# Fitting a minibinder to a DnaB-like domain

The surface this binder is to cover is a patch of helices and connecting loops, where hydrophobic side chains lie among charged ones. It belongs to a DNA helicase DnaB-like N-terminal domain-containing protein from Enterobacteriaceae.

Target sequence: MTTPVWRNDDLEGAVIGAFFLRGADPEVMDLLATLPADIFSVRAYQDIYTGICRQARVSGVIDPVLLCNEMPELAPVITDTGRKTWVKSSLEHYVAALRRNAALRDAEKTLNEALQKLRDAHTCEAAEDALKDA

Starting binder, 66 residues: MTREDFRFLLRRQLENLDEDVRRHPGGRPFRRQRRLARRFVERYLDDDDIPFAELQRIYQEERGRR

Every structure and every change in binding described here comes from a computer model, with nothing measured at the bench. Each step mutates the working design, meaning the best binder so far, and is compared with it.

## 1. Arg63 to Leu

What happens when Arg63, in the binder's third helix, becomes Leu?

Prediction: The variant ranks worse. A positive charge gives way to a hydrophobic side chain, but neither this variant nor the start is placed reliably on the target, so no contact explains the result.

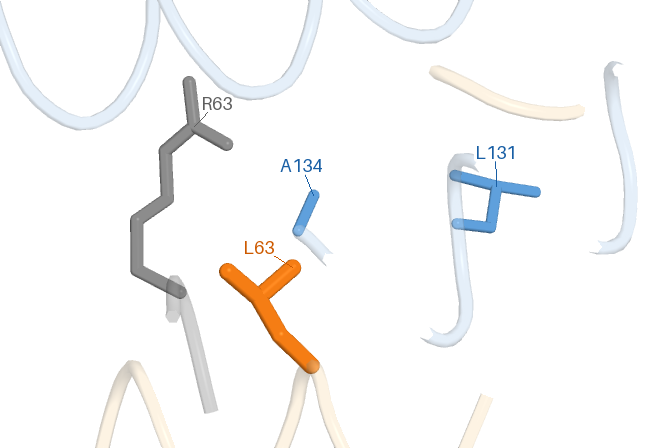
Arg63 to Leu near target Leu131 and Ala134, with the old binder overlaid on the new pose, the old side chain gray, the new one orange and target residues blue. Only one of the repeated predictions is pictured each time, with dashes for its possible hydrogen bonds; a bond that most other predictions lack is treated as absent in the text.

## 2. Tyr59 to Phe

How does Tyr59 to Phe, in the same helix, fare?

Prediction: Binding is less likely, by the model. The ring stays and the hydroxyl goes, but with the pose uncertain, no particular hydrogen bond can be blamed.

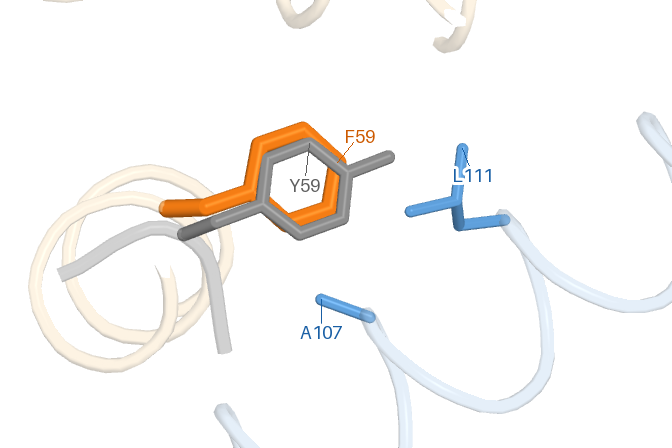
Tyr59 to Phe, overlaid on the new pose beside target Ala107 and Leu111.

## 3. Gln33 to Tyr

What if Gln33, in the second helix, becomes Tyr?

Prediction: This ranks worse. A bulky ring replaces a flexible amide, and the binder still has no dependable position.

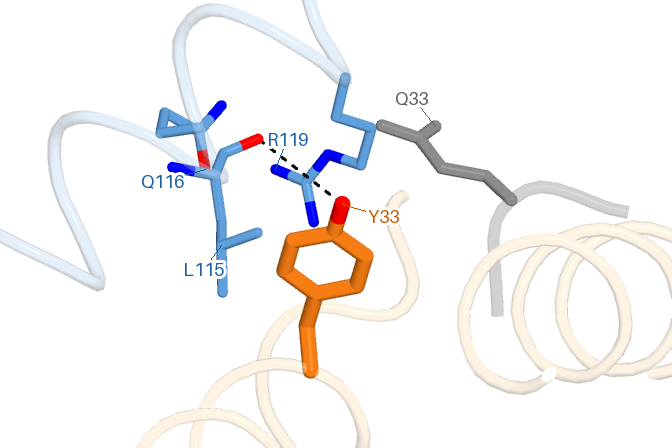
Gln33 to Tyr, overlaid on the new pose beside target Leu115, Gln116 and Arg119.

## 4. Asp5 to Ser

What does Asp5 to Ser do in the first helix?

Prediction: The model finds it less likely to bind. Serine removes a negative charge, but without a settled pose the cause stays open.

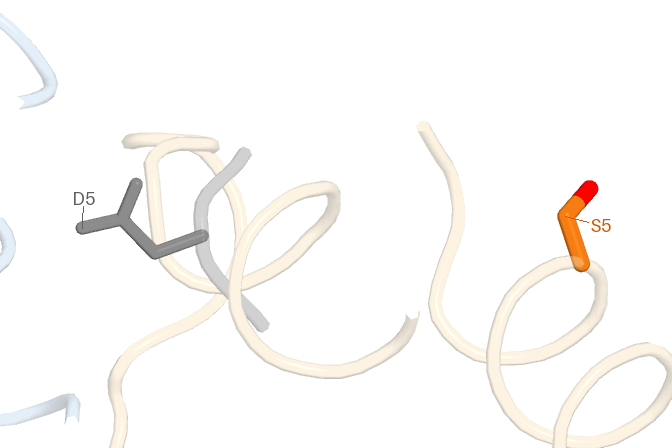
Asp5 to Ser, overlaid on the new pose, with no target residue close enough to draw.

## 5. Asp20 to Leu

How does the first helix take Asp20 to Leu?

Prediction: The design ranks worse. Trading this acid for a hydrocarbon leaves the placement unresolved, and the start remains the working design.

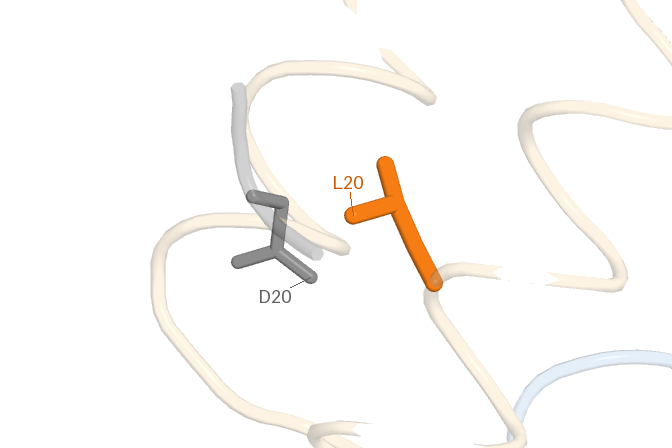
Asp20 to Leu, overlaid on the new pose, with no target residue within drawing range.

## 6. Asp20 to Gln and Pro29 to Arg

What comes of pairing Asp20 to Gln with Pro29 to Arg in the second helix?

Prediction: The pair ranks far better, and both mutations are carried forward. The binder now has a defined pose. Its Gln20 hydrogen-bonds to the backbone of target Leu21 and rests against target Arg22, while its Arg29 lies on target Gly60 and Val61.

Glutamine can donate a hydrogen bond to a backbone carbonyl, which neither aspartate nor leucine offers. That may explain the gain, though this step alone cannot divide the credit.

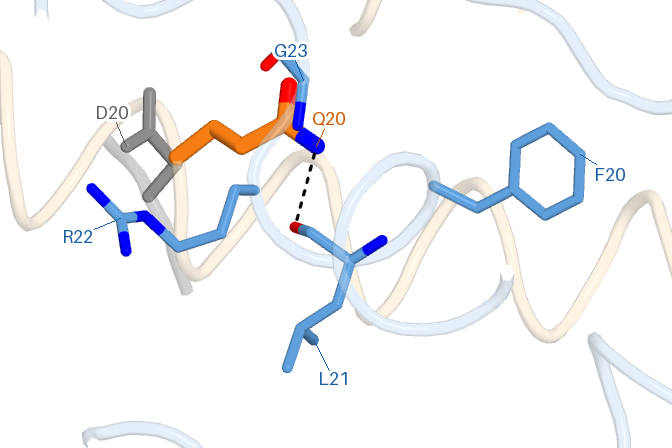
Asp20 to Gln, overlaid on the new pose beside target Phe20, Leu21, Arg22 and Gly23.

## 7. Gly27 to Ile

What if Gly27, in the loop before the second helix, becomes Ile?

Prediction: Binding is more likely, by the model, and Ile27 joins the working design. Glycine has no lasting contact, and isoleucine only grazes target Pro26. Elsewhere, binder Asn16 and Glu19 gain packing against target Phe20 and Leu21, respectively. Binder Gln13 trades its hydrogen bond to target Asp63 for packing, and binder Arg29 leaves target Val61. A less flexible loop may help seat the first helix.

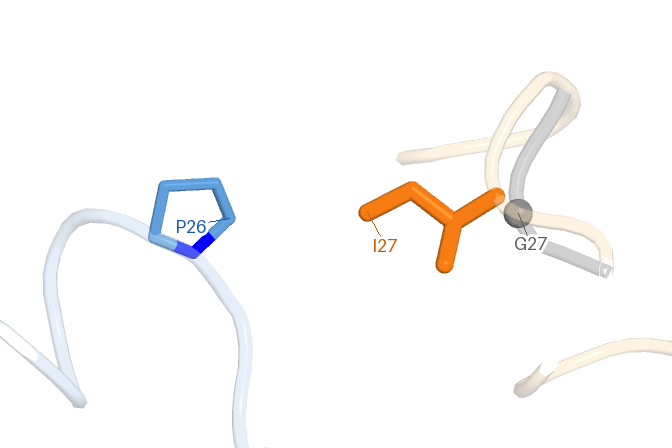
Gly27 to Ile beside target Pro26.

## 8. Leu10 to Ala

What is the effect of Leu10 to Ala in the first helix?

Prediction: It ranks better and is kept. Both side chains merely brush target Val65, and binder Gln56 loses a hydrogen bond to target Asn69. The contacts do not explain the improvement.

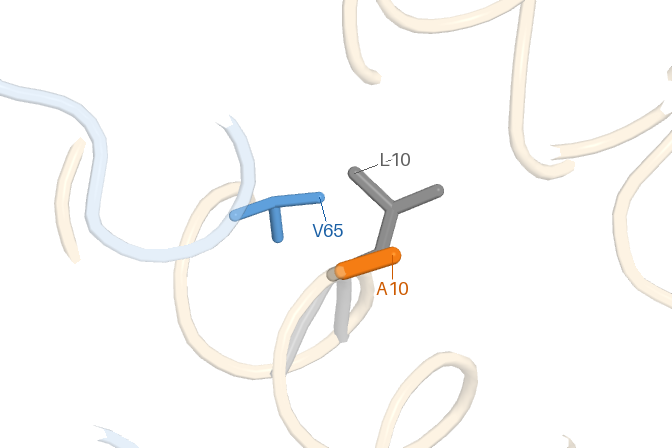
Leu10 to Ala beside target Val65.

## 9. Arg29 to Pro

What happens when Arg29 returns to Pro?

Prediction: The ranking is about the same, so Arg29 stays. Arginine now hydrogen-bonds to the backbone of target Ala24 and Gly60 and packs against the latter. Proline makes no consistent contact, though binder Leu9 gains packing on target Val65. Since arginine is dispensable here, Gln20 probably supplies most of the gain in step 6.

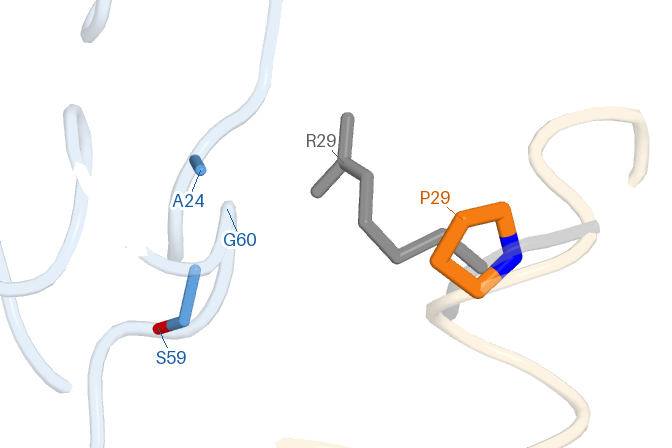
Arg29 to Pro with target Ala24, Ser59 and Gly60.

## 10. Arg29 to Val

How does Arg29 to Val compare?

Prediction: It is about as likely to bind, by the model, and is not adopted. The short, branched side chain gives up arginine's hydrogen bonds and skims target Ser59, Gly60 and Val61. Binder Leu9 again meets target Val65.

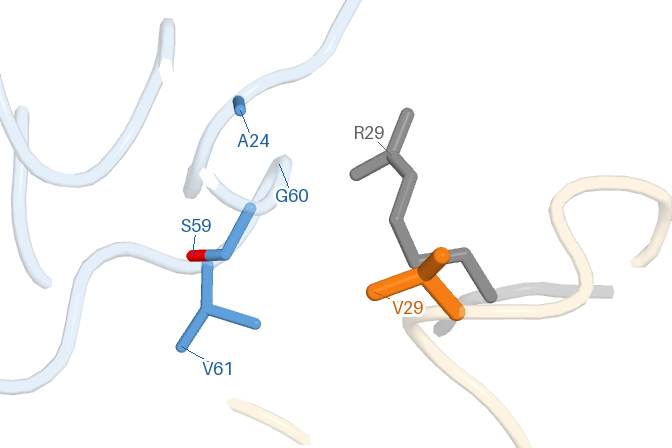
Arg29 to Val with target Ala24, Ser59, Gly60 and Val61.

## 11. Arg29 to Asn

What about Arg29 to Asn, a small polar residue?

Prediction: The rank holds roughly level, leaving the working design as it is. Asparagine keeps the hydrogen bond to the backbone of target Gly60 and drops the one to target Ala24, apparently at little cost.

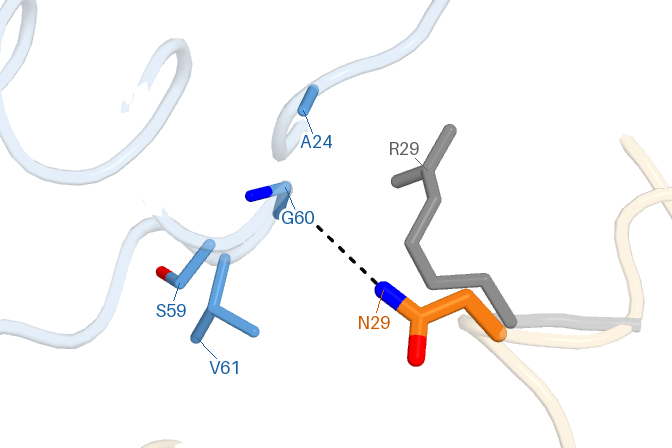
Arg29 to Asn with target Ala24, Ser59, Gly60 and Val61.

## 12. Phe8 to Ile and Phe30 to Arg

What follows from Phe8 to Ile in the first helix, together with Phe30 to Arg in the second?

Prediction: The variant ranks worse and is set aside. Binder Phe8 spans target Thr79, Gly82 and Arg83, whereas isoleucine reaches only the last. Binder Phe30 lies against target Ala24 and Asp25, and arginine replaces that packing with a hydrogen bond to the backbone of target Ala24.

Binder Leu9 gains packing on target Val65 and Gly82, and binder Arg12 bonds to the backbone of target Arg83. Meanwhile, binder Arg29 loses its bond to target Gly60, and binder Gln33 leaves target Val61. The broad rings may cover these patches better than their replacements do, but neither mutation is tested alone.

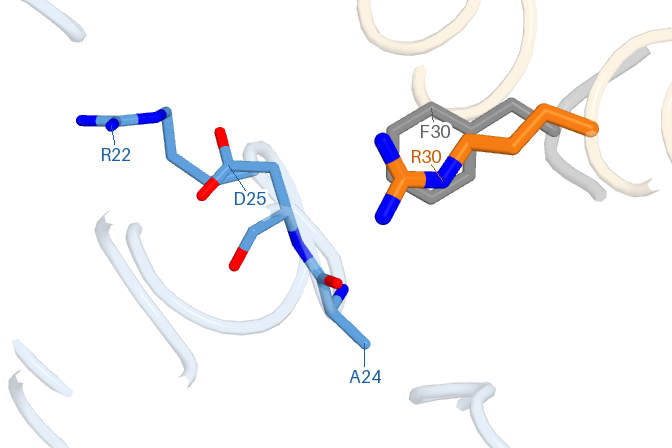
Phe30 to Arg with target Arg22, Ala24 and Asp25.

## 13. Arg29 to Leu

Where does Arg29 to Leu land?

Prediction: It ranks about even with the working design, which stands. Leucine packs against target Gly60 and Val61 in place of arginine's hydrogen bonds, with no evident advantage.

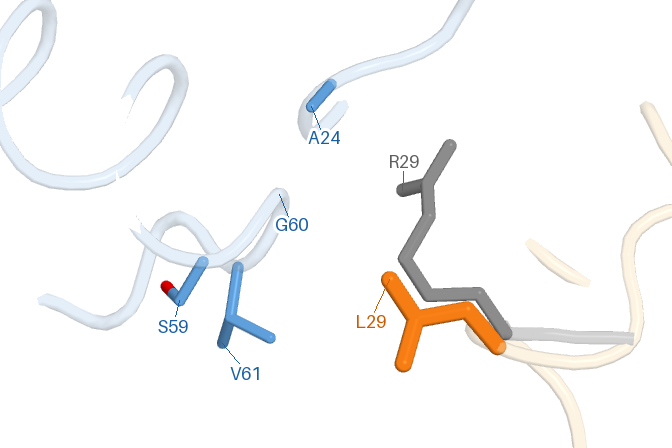
Arg29 to Leu with target Ala24, Ser59, Gly60 and Val61.

## 14. Gly64 to Arg

What does Gly64 to Arg do in the third helix?

Prediction: The modelled likelihood of binding hardly moves, and Gly64 stays. Neither residue holds a contact with the target, although binder Gln60 gains packing against target Asn69.

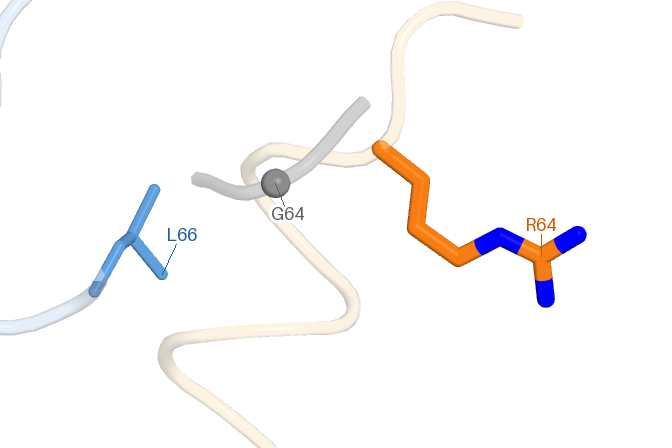
Gly64 to Arg with target Leu66.

## 15. Arg29 to Ala

What if Arg29 is shortened to Ala?

Prediction: The two rank about alike, and Arg29 is retained. Alanine loses the contacts with target Ala24 and Gly60 and forms no steady ones of its own. Hydrogen bonds visible in a structure need not matter much to its ranking.

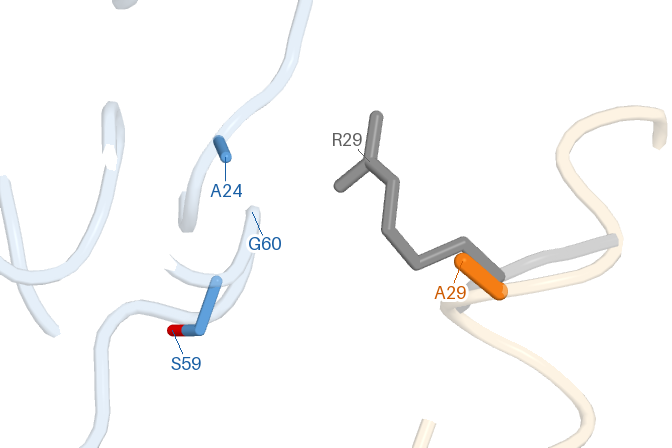
Arg29 to Ala with target Ala24, Ser59 and Gly60.

## 16. Gln20 to Lys and Phe30 to Lys

How do Gln20 to Lys and Phe30 to Lys fare together?

Prediction: This variant is far less likely to bind, by the model, and neither mutation is kept. Binder Gln20 hydrogen-bonds to the backbone of target Phe20 and Leu21 and packs against target Arg22 and Gly23. Lysine shifts those bonds to target Leu21 and Arg22 and packs only on the latter. At binder position 30, lysine loses the ring's contacts with target Ala24 and Asp25.

Binder Gln13 also loses its bond to the backbone of target Ile62, and binder Asn16 and Glu19 come off target Phe20 and Leu21. New contacts from binder Leu9, Gln13 and Gln56 to target Val65, Pro64 and Asn69, respectively, do not compensate. A positive charge beside target Arg22, the missing ring, or both could be responsible.

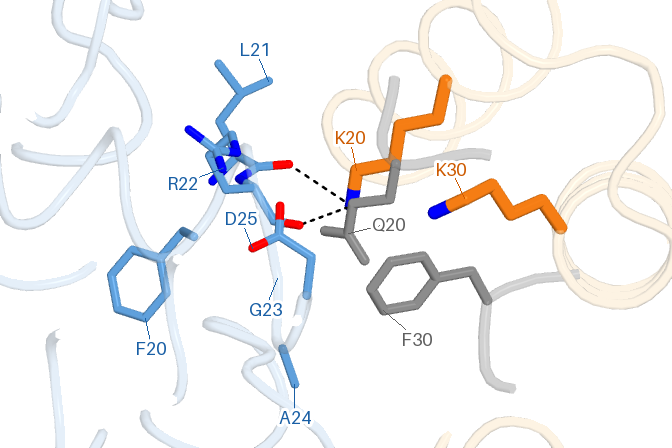
Gln20 to Lys and Phe30 to Lys with the target stretch from Phe20 to Asp25.

## 17. Met1 to Arg

What happens with Met1 to Arg at the binder's N-terminus?

Prediction: The rank is essentially unchanged, so Met1 stays. Methionine rests on target Cys68, while arginine just reaches target Pro76, suggesting that this terminal contact counts for little.

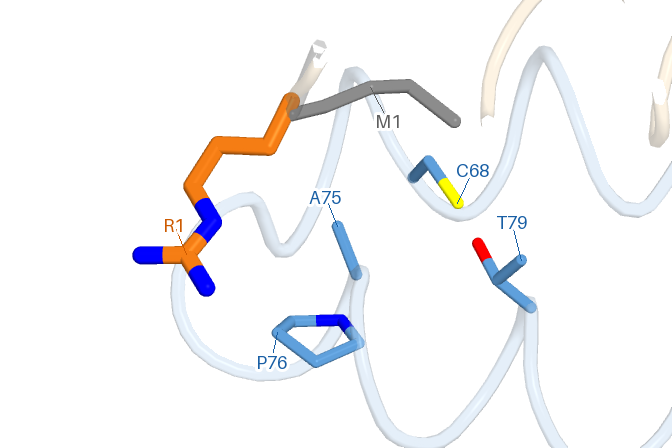
Met1 to Arg with target Cys68, Ala75, Pro76 and Thr79.

## The best design

The working design from step 8 is the best overall, carrying Leu10 to Ala, Asp20 to Gln, Gly27 to Ile and Pro29 to Arg. It ranks far better than the start, and its interface is predicted with confidence.

Final sequence: MTREDFRFLARRQLENLDEQVRRHPGIRRFRRQRRLARRFVERYLDDDDIPFAELQRIYQEERGRR

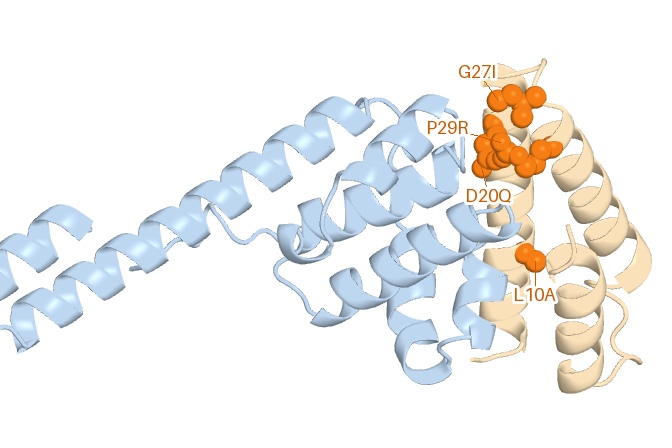
The final complex, with the target pale blue, the binder pale orange and side chains that differ from the start as orange spheres.

## What this target wants

The predictions favor a first helix that offers neutral amides to the target's backbone: binder Gln20 to target Phe20 and Leu21, and binder Gln13 to target Ile62. They also favor keeping aromatic rings at binder position 8, over target Thr79, Gly82 and Arg83, and position 30, over target Ala24 and Asp25, though that evidence comes from paired mutations.

In the third helix, binder Tyr59 hydrogen-bonds to target Asp63 and binder Arg63 forms a salt bridge with it, both also packing against target Leu66. Elsewhere, binder Asp5 pairs with target Arg83, and binder Gln33 rests on target Val61. These contacts fit the losses in steps 1 to 4, although those variants have no reliable pose to confirm the link.

Isoleucine at binder position 27 and alanine at 10 are preferred, perhaps for indirect reasons, while positions 1, 29 and 64 tolerate every replacement tried. The predictions argue against aspartate or leucine at binder position 20, against replacing both rings with isoleucine and arginine, and most strongly against lysines at 20 and 30 together.